Substitutions in a nanobody against an archaeal thioredoxin-like protein

The target, a thioredoxin-like fold domain-containing protein from Archaea: MTIYLEVITSPNCPHSPRAVRLAQNVLKEMHGVAFQEVSMITSQGMQIAQAYGVNATPAIVLNGRISFVGVPAKKVLQKMLDEELKKETEKNSYFF

The starting nanobody, numbered sequentially along its chain: EVQLVESGGGLVQAGGSLRLSCVASGIGFDLDRMAWYRQPPGNERDWVATIQGDSTRYADSVKGRFTVSRDNAKNTLYLQMNSLEPEDTATYYCWDLRRHIWGQGTLVTVSS

Computed backbone of the complex, before any changes:
């Protein structure tokens, strides 16, 4: 029951640091979220951004899907994460 | 847990074709958000193709030659590779974008 939050950044984007700080701050209050900054300055970061189809930074990627481009408001990011956590809980629930 | 196992790699002459398979197993698995990567000898892994819902995307180097598809009934992701070139030689991996899971890889060698 872990969702993956990735913030796709580039070195020449002045808004990328804001998105990273926002994600870090939101995650101080949340559980069940794995966070990673994916910087396009590296070859691997570029390859990941291409795999997700990222055309602009910063981009918020939840479980491999672009969910927001830019820096969302704190409450918007919280809501996006809460919604995704609910989906993962419901999807993994089975009768056993 | 969820496991991904690639197969179908081998030795093929330049200009030839090969189809790779990636079989997924595990409870609750789906193939909605999947990708193919490849790792040429001595190099880093390179993105090849993504299938996400009904949408597909390809690296420029393989566009028009490779096709990603899936068969949900068989829990299998495919990569059809046509017009192969020696530069396509690599270990090919499938990757689950949602779960961040890699398969073990299958080697494709394209001879001139």
């Amino acid at each position: 029951m872990t969702i993956y939050l990735e913030v796709i950044t580039s070195p020449n984007c002045p808004h990328s640091p804001r998105a990273v700080r926002l994600a870090q701050n939101v995650l101080k209050e949340m559980h069940g979220v794995a966070f990673q900054e994916v910087s396009m300055i590296t070859s691997q970061g570029m390859q990941i951004a291409q795999a997700y189809g990222v055309n602009a930074t910063p981009a918020i990627v939840l479980n491999g899907r672009i969910s927001f481009v830019g820096v969302p408001a704190k409450k918007v990011l919280q809501k996006m994460l809460d919604e995704e956590l609910k989906k993962e809980t419901e999807k993994n629930s089975y009768f056993f | 847990e969820v496991q991904l196992v690639e197969s179908g790699g081998g030795l093929v002459q330049a200009g030839g074709s090969l189809r790779l398979s990636c079989v997924a197993s595990g409870i609750g698995f789906d193939l909605d958000r999947m990708a193919w990567y490849r790792q040429p000898p001595g190099n880093e892994r390179d993105w090849v193709a993504t299938i996400q819902g009904d949408s597909t995307r390809y690296a420029d180097s393989v566009k028009g030659r490779f096709t990603v598809s899936r068969d949900n009934a068989k829990n299998t992701l495919y990569l059809q590779m046509n017009s192969l070139e020696p530069e396509d030689t690599a270990t090919y991996y499938c990757w689950d974008l949602r779960r961040h899971i890699w398969g073990q890889g299958t080697l494709v060698t394209v001879s001139s």

All structures and binding effects here are model predictions, and experiments might show otherwise.

1. The first mutant carried G28M in the binder's CDR1, where Gly28 had no steady contact with the target. The prediction was that binding would probably be unchanged. Met28 only grazed target Phe95, while binder Ile27 left target Tyr94, so the larger side chain apparently added little. The starting design was kept.

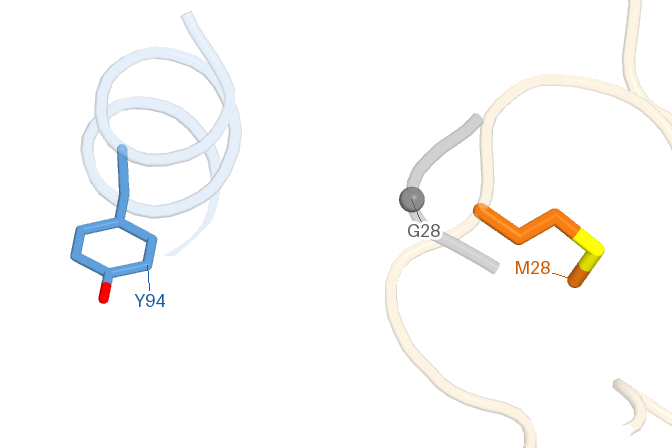
G28M near target Tyr94, with the old residue in gray, the new side chain in orange and the target's residues in blue. Here and below, any dashes link polar atoms that lie close in one sampled model; the description keeps to bonds found in a majority of the models.

2. H100F replaced a CDR3 histidine that lay against target Tyr4 and hydrogen-bonded to Glu6. Predicted binding fell below that of the starting design. Phe100 touched target Tyr4, Glu6 and Gln36, but its ring could offer the carboxylate no hydrogen bond, a likely cost. Binder Tyr37 gained contacts, while CDR2 lost bonds to the target backbone.

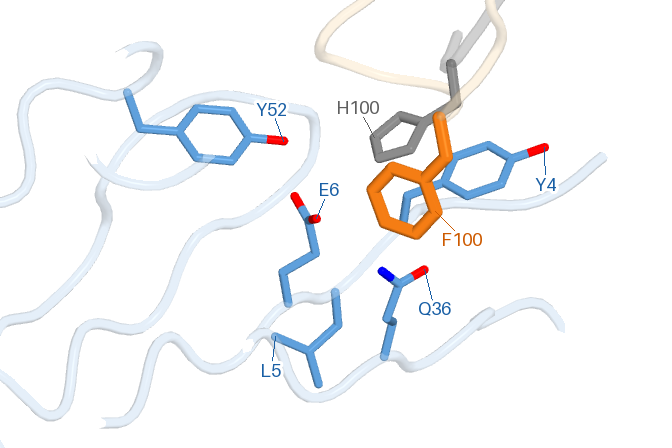
H100F with target Tyr4, Glu6, Gln36 and Tyr52.

3. R57K/R98K exchanged two binder arginines for lysines. Arg57, in CDR2, had hydrogen-bonded to the backbone of target Gln50, Ala51 and Tyr52. Arg98, in CDR3, had paired with target Glu88 and rested against Asn63 and the like-charged Lys91. The complex was predicted to form far less readily, and no reliable binding geometry emerged. Preserving charge was apparently insufficient, though neither substitution could be singled out.

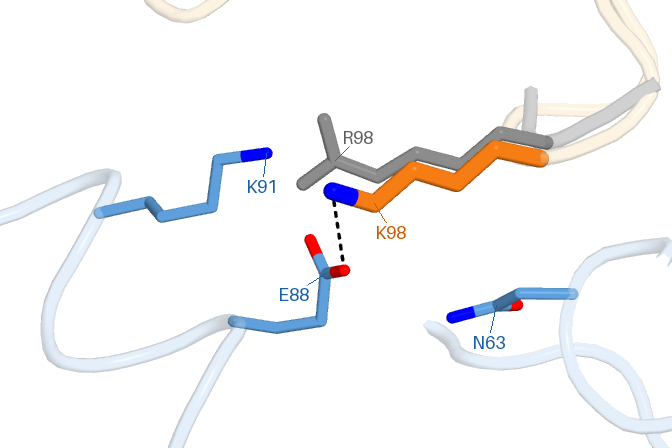
R98K with target Asn63, Glu88 and Lys91.

4. T50V/R57A altered two CDR2 residues that both hydrogen-bonded to the target backbone, Thr50 at Ala51 and Arg57 from Gln50 to Tyr52. Modelled recognition was much poorer than in the starting design, with no convincing placement of the binder. Neither new side chain can donate a hydrogen bond, which may have left the end of this target helix unsecured.

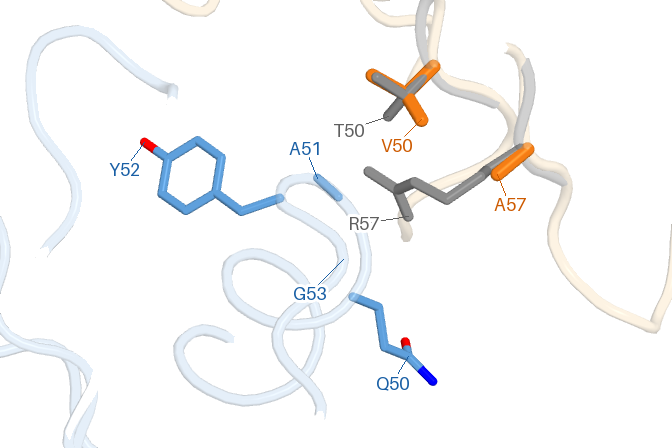
R57A and T50V laid onto the earlier design's pose, with target Gln50, Ala51, Tyr52 and Gly53.

5. I27E/D30H changed CDR1, where Ile27 had touched target Tyr94 and Asp30 had formed a salt bridge with target Lys91. According to the prediction, this mutant bound about as well as the starting design, which was retained. Neither new residue kept a steady contact, suggesting that the original interactions were peripheral.

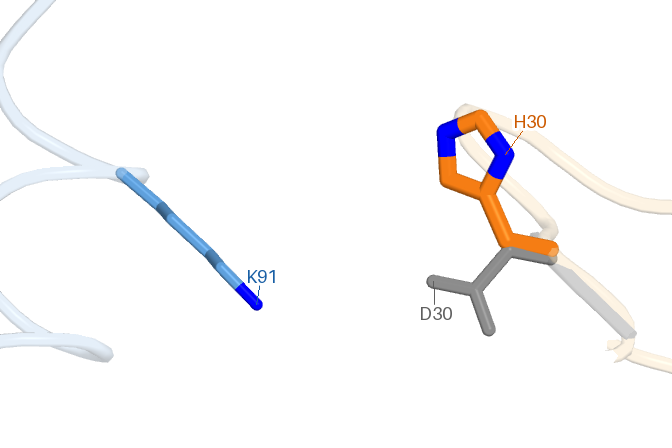
D30H with target Lys91.

6. T50P removed the binder threonine that bonded to the backbone of target Ala51. With this substitution, binding was expected to be severely compromised, and the complex could not be modelled with confidence. Proline lacks both a hydroxyl and a backbone NH, and may also have distorted the binder's strand.

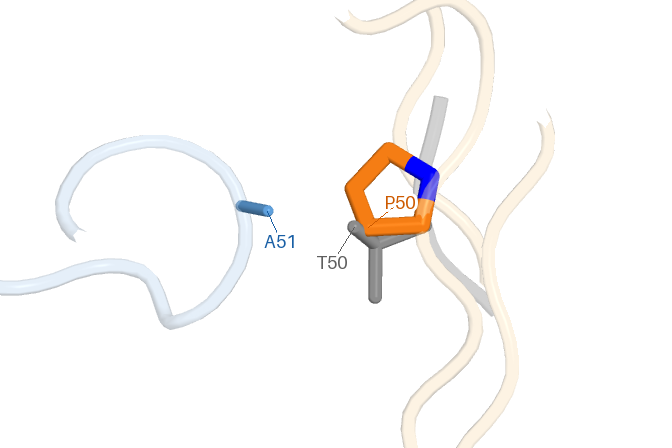
T50P with target Ala51.

7. R57K, now alone, replaced the binder arginine that engaged the backbone of target Gln50, Ala51 and Tyr52. Computed binding went down relative to the starting design. Lys57 merely brushed target Gly53, probably because a compact amine cannot span neighboring carbonyls as a flat guanidinium group can. The loss was milder than with R57K/R98K.

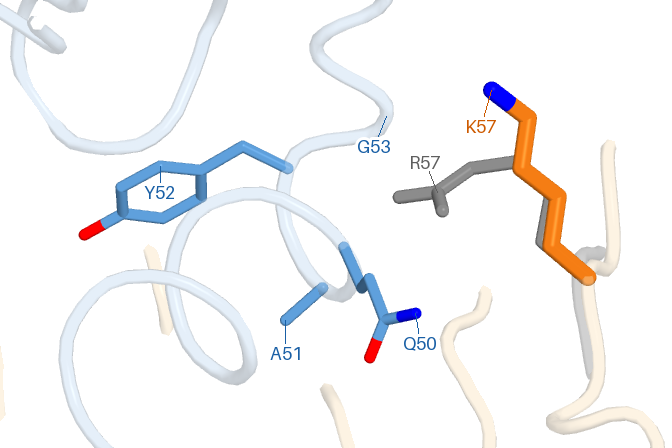
R57K with target Gln50, Ala51, Tyr52 and Gly53.

8. R33S/H100R combined substitutions in CDR1 and CDR3. Arg33 had bonded to the backbone of target Asn63 while lying against the like-charged Arg65, and His100 had contacted target Tyr4 and Glu6. The complex was predicted to form more readily, making this the best design so far. Ser33 hydrogen-bonded to target Arg65, which also gained a salt bridge from binder Asp32. Arg100 stayed against Tyr4 and formed a salt bridge with Glu6, and binder Arg98 reached target Glu84. Better charge matching at either site could explain the gain.

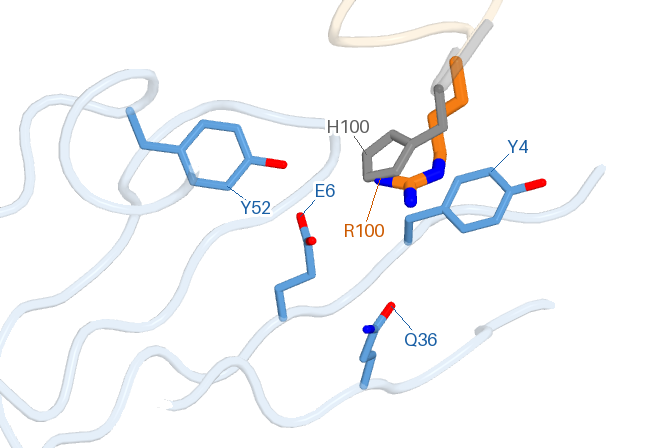
H100R with target Tyr4, Glu6, Gln36 and Tyr52.

9. Q52D, made on this new background, replaced a CDR2 glutamine that hydrogen-bonded to the backbone of target Gly64. Predicted recognition was far poorer than in the best design so far. Asp52 made no lasting contact, plausibly because it is shorter and lacks the amide donor that a backbone carbonyl requires.

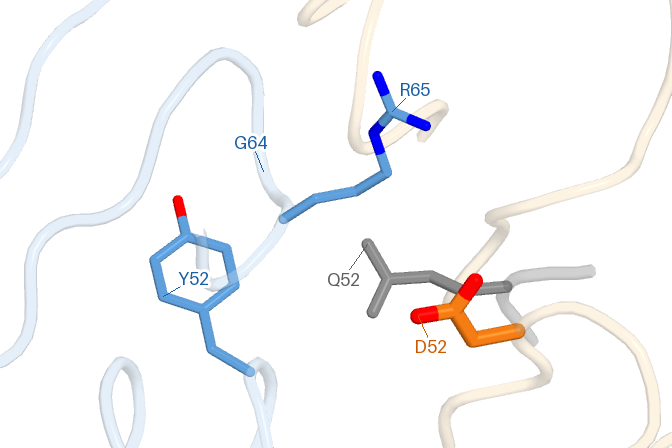
Q52D with target Tyr52, Gly64 and Arg65.

10. S33P/L97I changed the serine bonded to target Arg65 and the CDR3 leucine resting on target Tyr52. The mutant was predicted to bind much worse than the best design so far. The binder shifted, with Pro33 against target Gly64 and Ile97 against Ala51 and Tyr52. Binder residues 32 and 33 lost their polar links to Arg65, and Trp47 its backbone bond to target Gln47. Either proline's rigidity or isoleucine's branching might have caused the move.

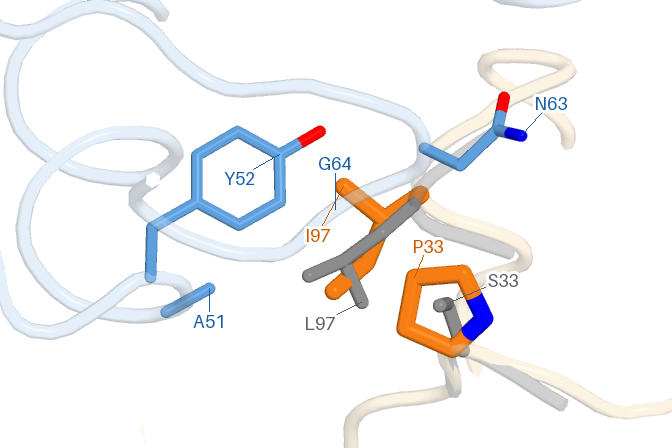
L97I and S33P, the old binder laid onto the new pose, with target Ala51, Tyr52, Asn63 and Gly64.

11. R98D reversed the charge of a binder residue that bridged to target Glu84 and Glu88, touched Asn63 and lay near Lys91. The model indicated that binding would be greatly weakened, and it found no dependable pose. Repulsion from the glutamates presumably outweighed any attraction to the lysine.

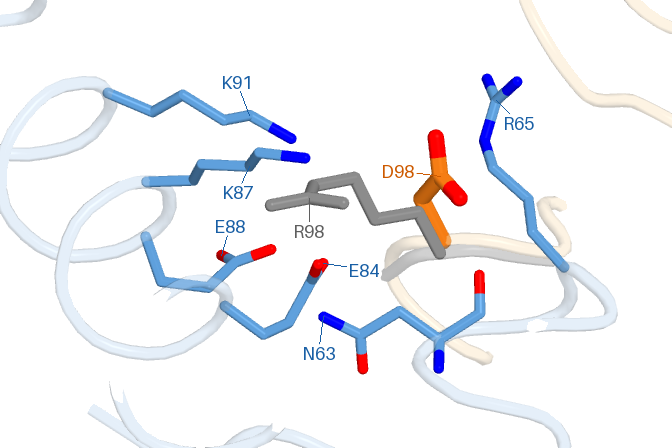
R98D with target Asn63, Arg65, Glu84, Lys87, Glu88 and Lys91.

12. L97R replaced the binder leucine that sat against target Tyr52. Predicted binding dropped sharply from the best design so far, and the binder's position became uncertain. A long, charged side chain was probably hard to accommodate at this nonpolar contact.

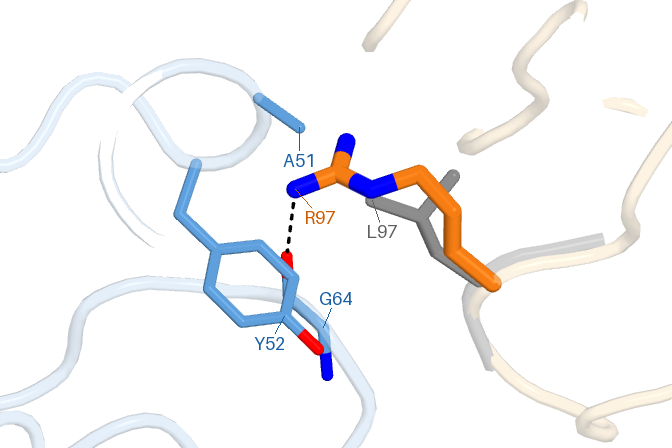
L97R with target Ala51, Tyr52 and Gly64.

13. G53S/R98K altered a CDR2 glycine that skimmed target Arg65 and the arginine paired with target Glu84 and Glu88. The complex was expected to form about as readily as before, and the pair was not carried forward. Ser53 hydrogen-bonded to Arg65, while Lys98 kept the bridge to Glu88, lost that to Glu84 and remained near Lys91. The effects may have been small or may have cancelled.

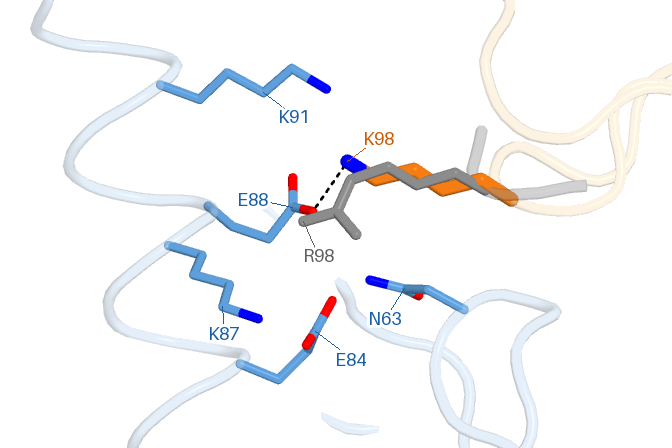
R98K with target Asn63, Glu84, Lys87, Glu88 and Lys91.

14. Q52F/R99N replaced the glutamine bonded to the backbone of target Gly64 and a CDR3 arginine with no steady target contact. Computed recognition was far poorer than in the best design so far, without a trustworthy model of the complex. Losing the glutamine's amide was the likelier cause, in keeping with Q52D, though R99N was not tested separately.

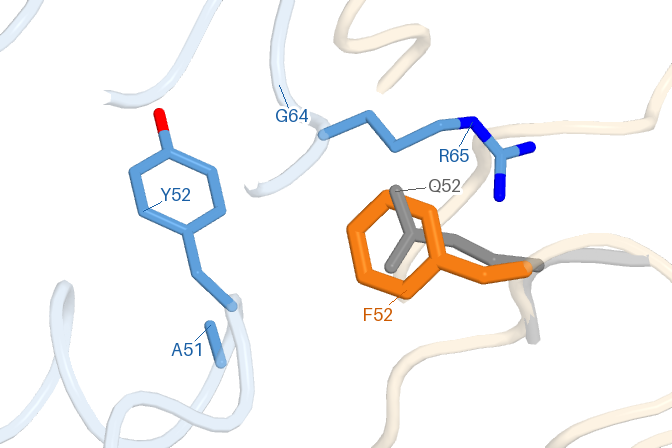
Q52F laid onto the earlier design's pose, with target Ala51, Tyr52, Gly64 and Arg65.

15. R98H changed the binder arginine that touched target Asn63 and bridged to Glu84 and Glu88 beside Lys91. According to the prediction, this mutant bound better than the best design so far, and it was adopted. His98 nestled against target Asn63, Glu88 and Lys91, with hydrogen bonds to each. A largely neutral ring that can both donate and accept probably suited this mixed-charge patch better than the positive arginine or lysine, or the negative aspartate.

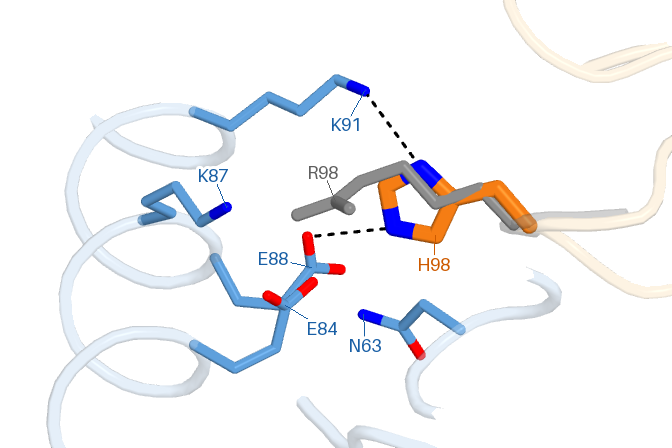
R98H with target Asn63, Glu84, Lys87, Glu88 and Lys91.

16. F29A/R57W replaced a CDR1 phenylalanine without steady target contact and the arginine that, in this design, bonded to the backbone of target Ala51 and Tyr52 and lay against Tyr52 and Gly53. Binding was predicted to improve, and both substitutions were kept. Trp57 hydrogen-bonded to the backbone of target Gln50 and Ala51 and covered Ala51, Tyr52 and Gly53, while binder Gln52 settled against target Arg65. Like guanidinium, indole combines a flat face with an NH donor, and its broader surface may explain the gain. Ala29 made no steady contact, but an indirect contribution could not be excluded.

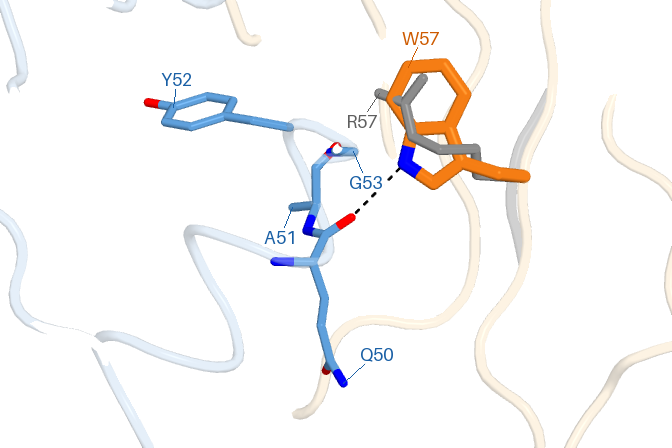
R57W with target Gln50, Ala51, Tyr52 and Gly53.

The best design overall carried F29A/R33S/R57W/R98H/H100R and was predicted to bind far better than the starting nanobody, through a confidently modelled interface.

Its sequence: EVQLVESGGGLVQAGGSLRLSCVASGIGADLDSMAWYRQPPGNERDWVATIQGDSTWYADSVKGRFTVSRDNAKNTLYLQMNSLEPEDTATYYCWDLHRRIWGQGTLVTVSS

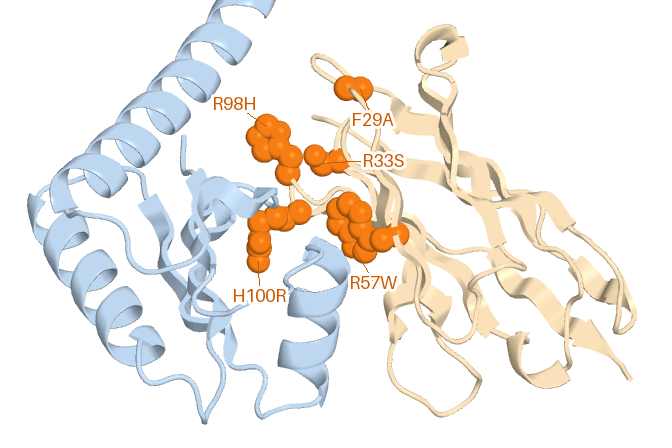
The whole final complex, with the target in pale blue, the binder in pale orange and the side chains that differ from the start as orange spheres.

The predictions favor a binder that grips the exposed backbone and nonpolar surface of target residues 47 to 53. Binder Trp47 and Thr50 served there, together with a flat hydrogen-bond donor at 57 (tryptophan or arginine) and leucine at 97 against target Tyr52. They also favor glutamine at binder position 52 to reach the backbone of target Gly64. Around this core, the preferred side chains complement the local charge: binder Asp32 and a small polar residue at 33 for target Arg65, arginine at 100 for target Tyr4 and Glu6, and histidine at 98 between target Glu88 and Lys91.

The same predictions argue against proline at binder position 50, aspartate at 52 or 98, lysine at 57, arginine at 97 and phenylalanine at 100. Substitutions at binder positions 27, 28 and 30 made little computed difference, so that edge of the interface appears the most forgiving.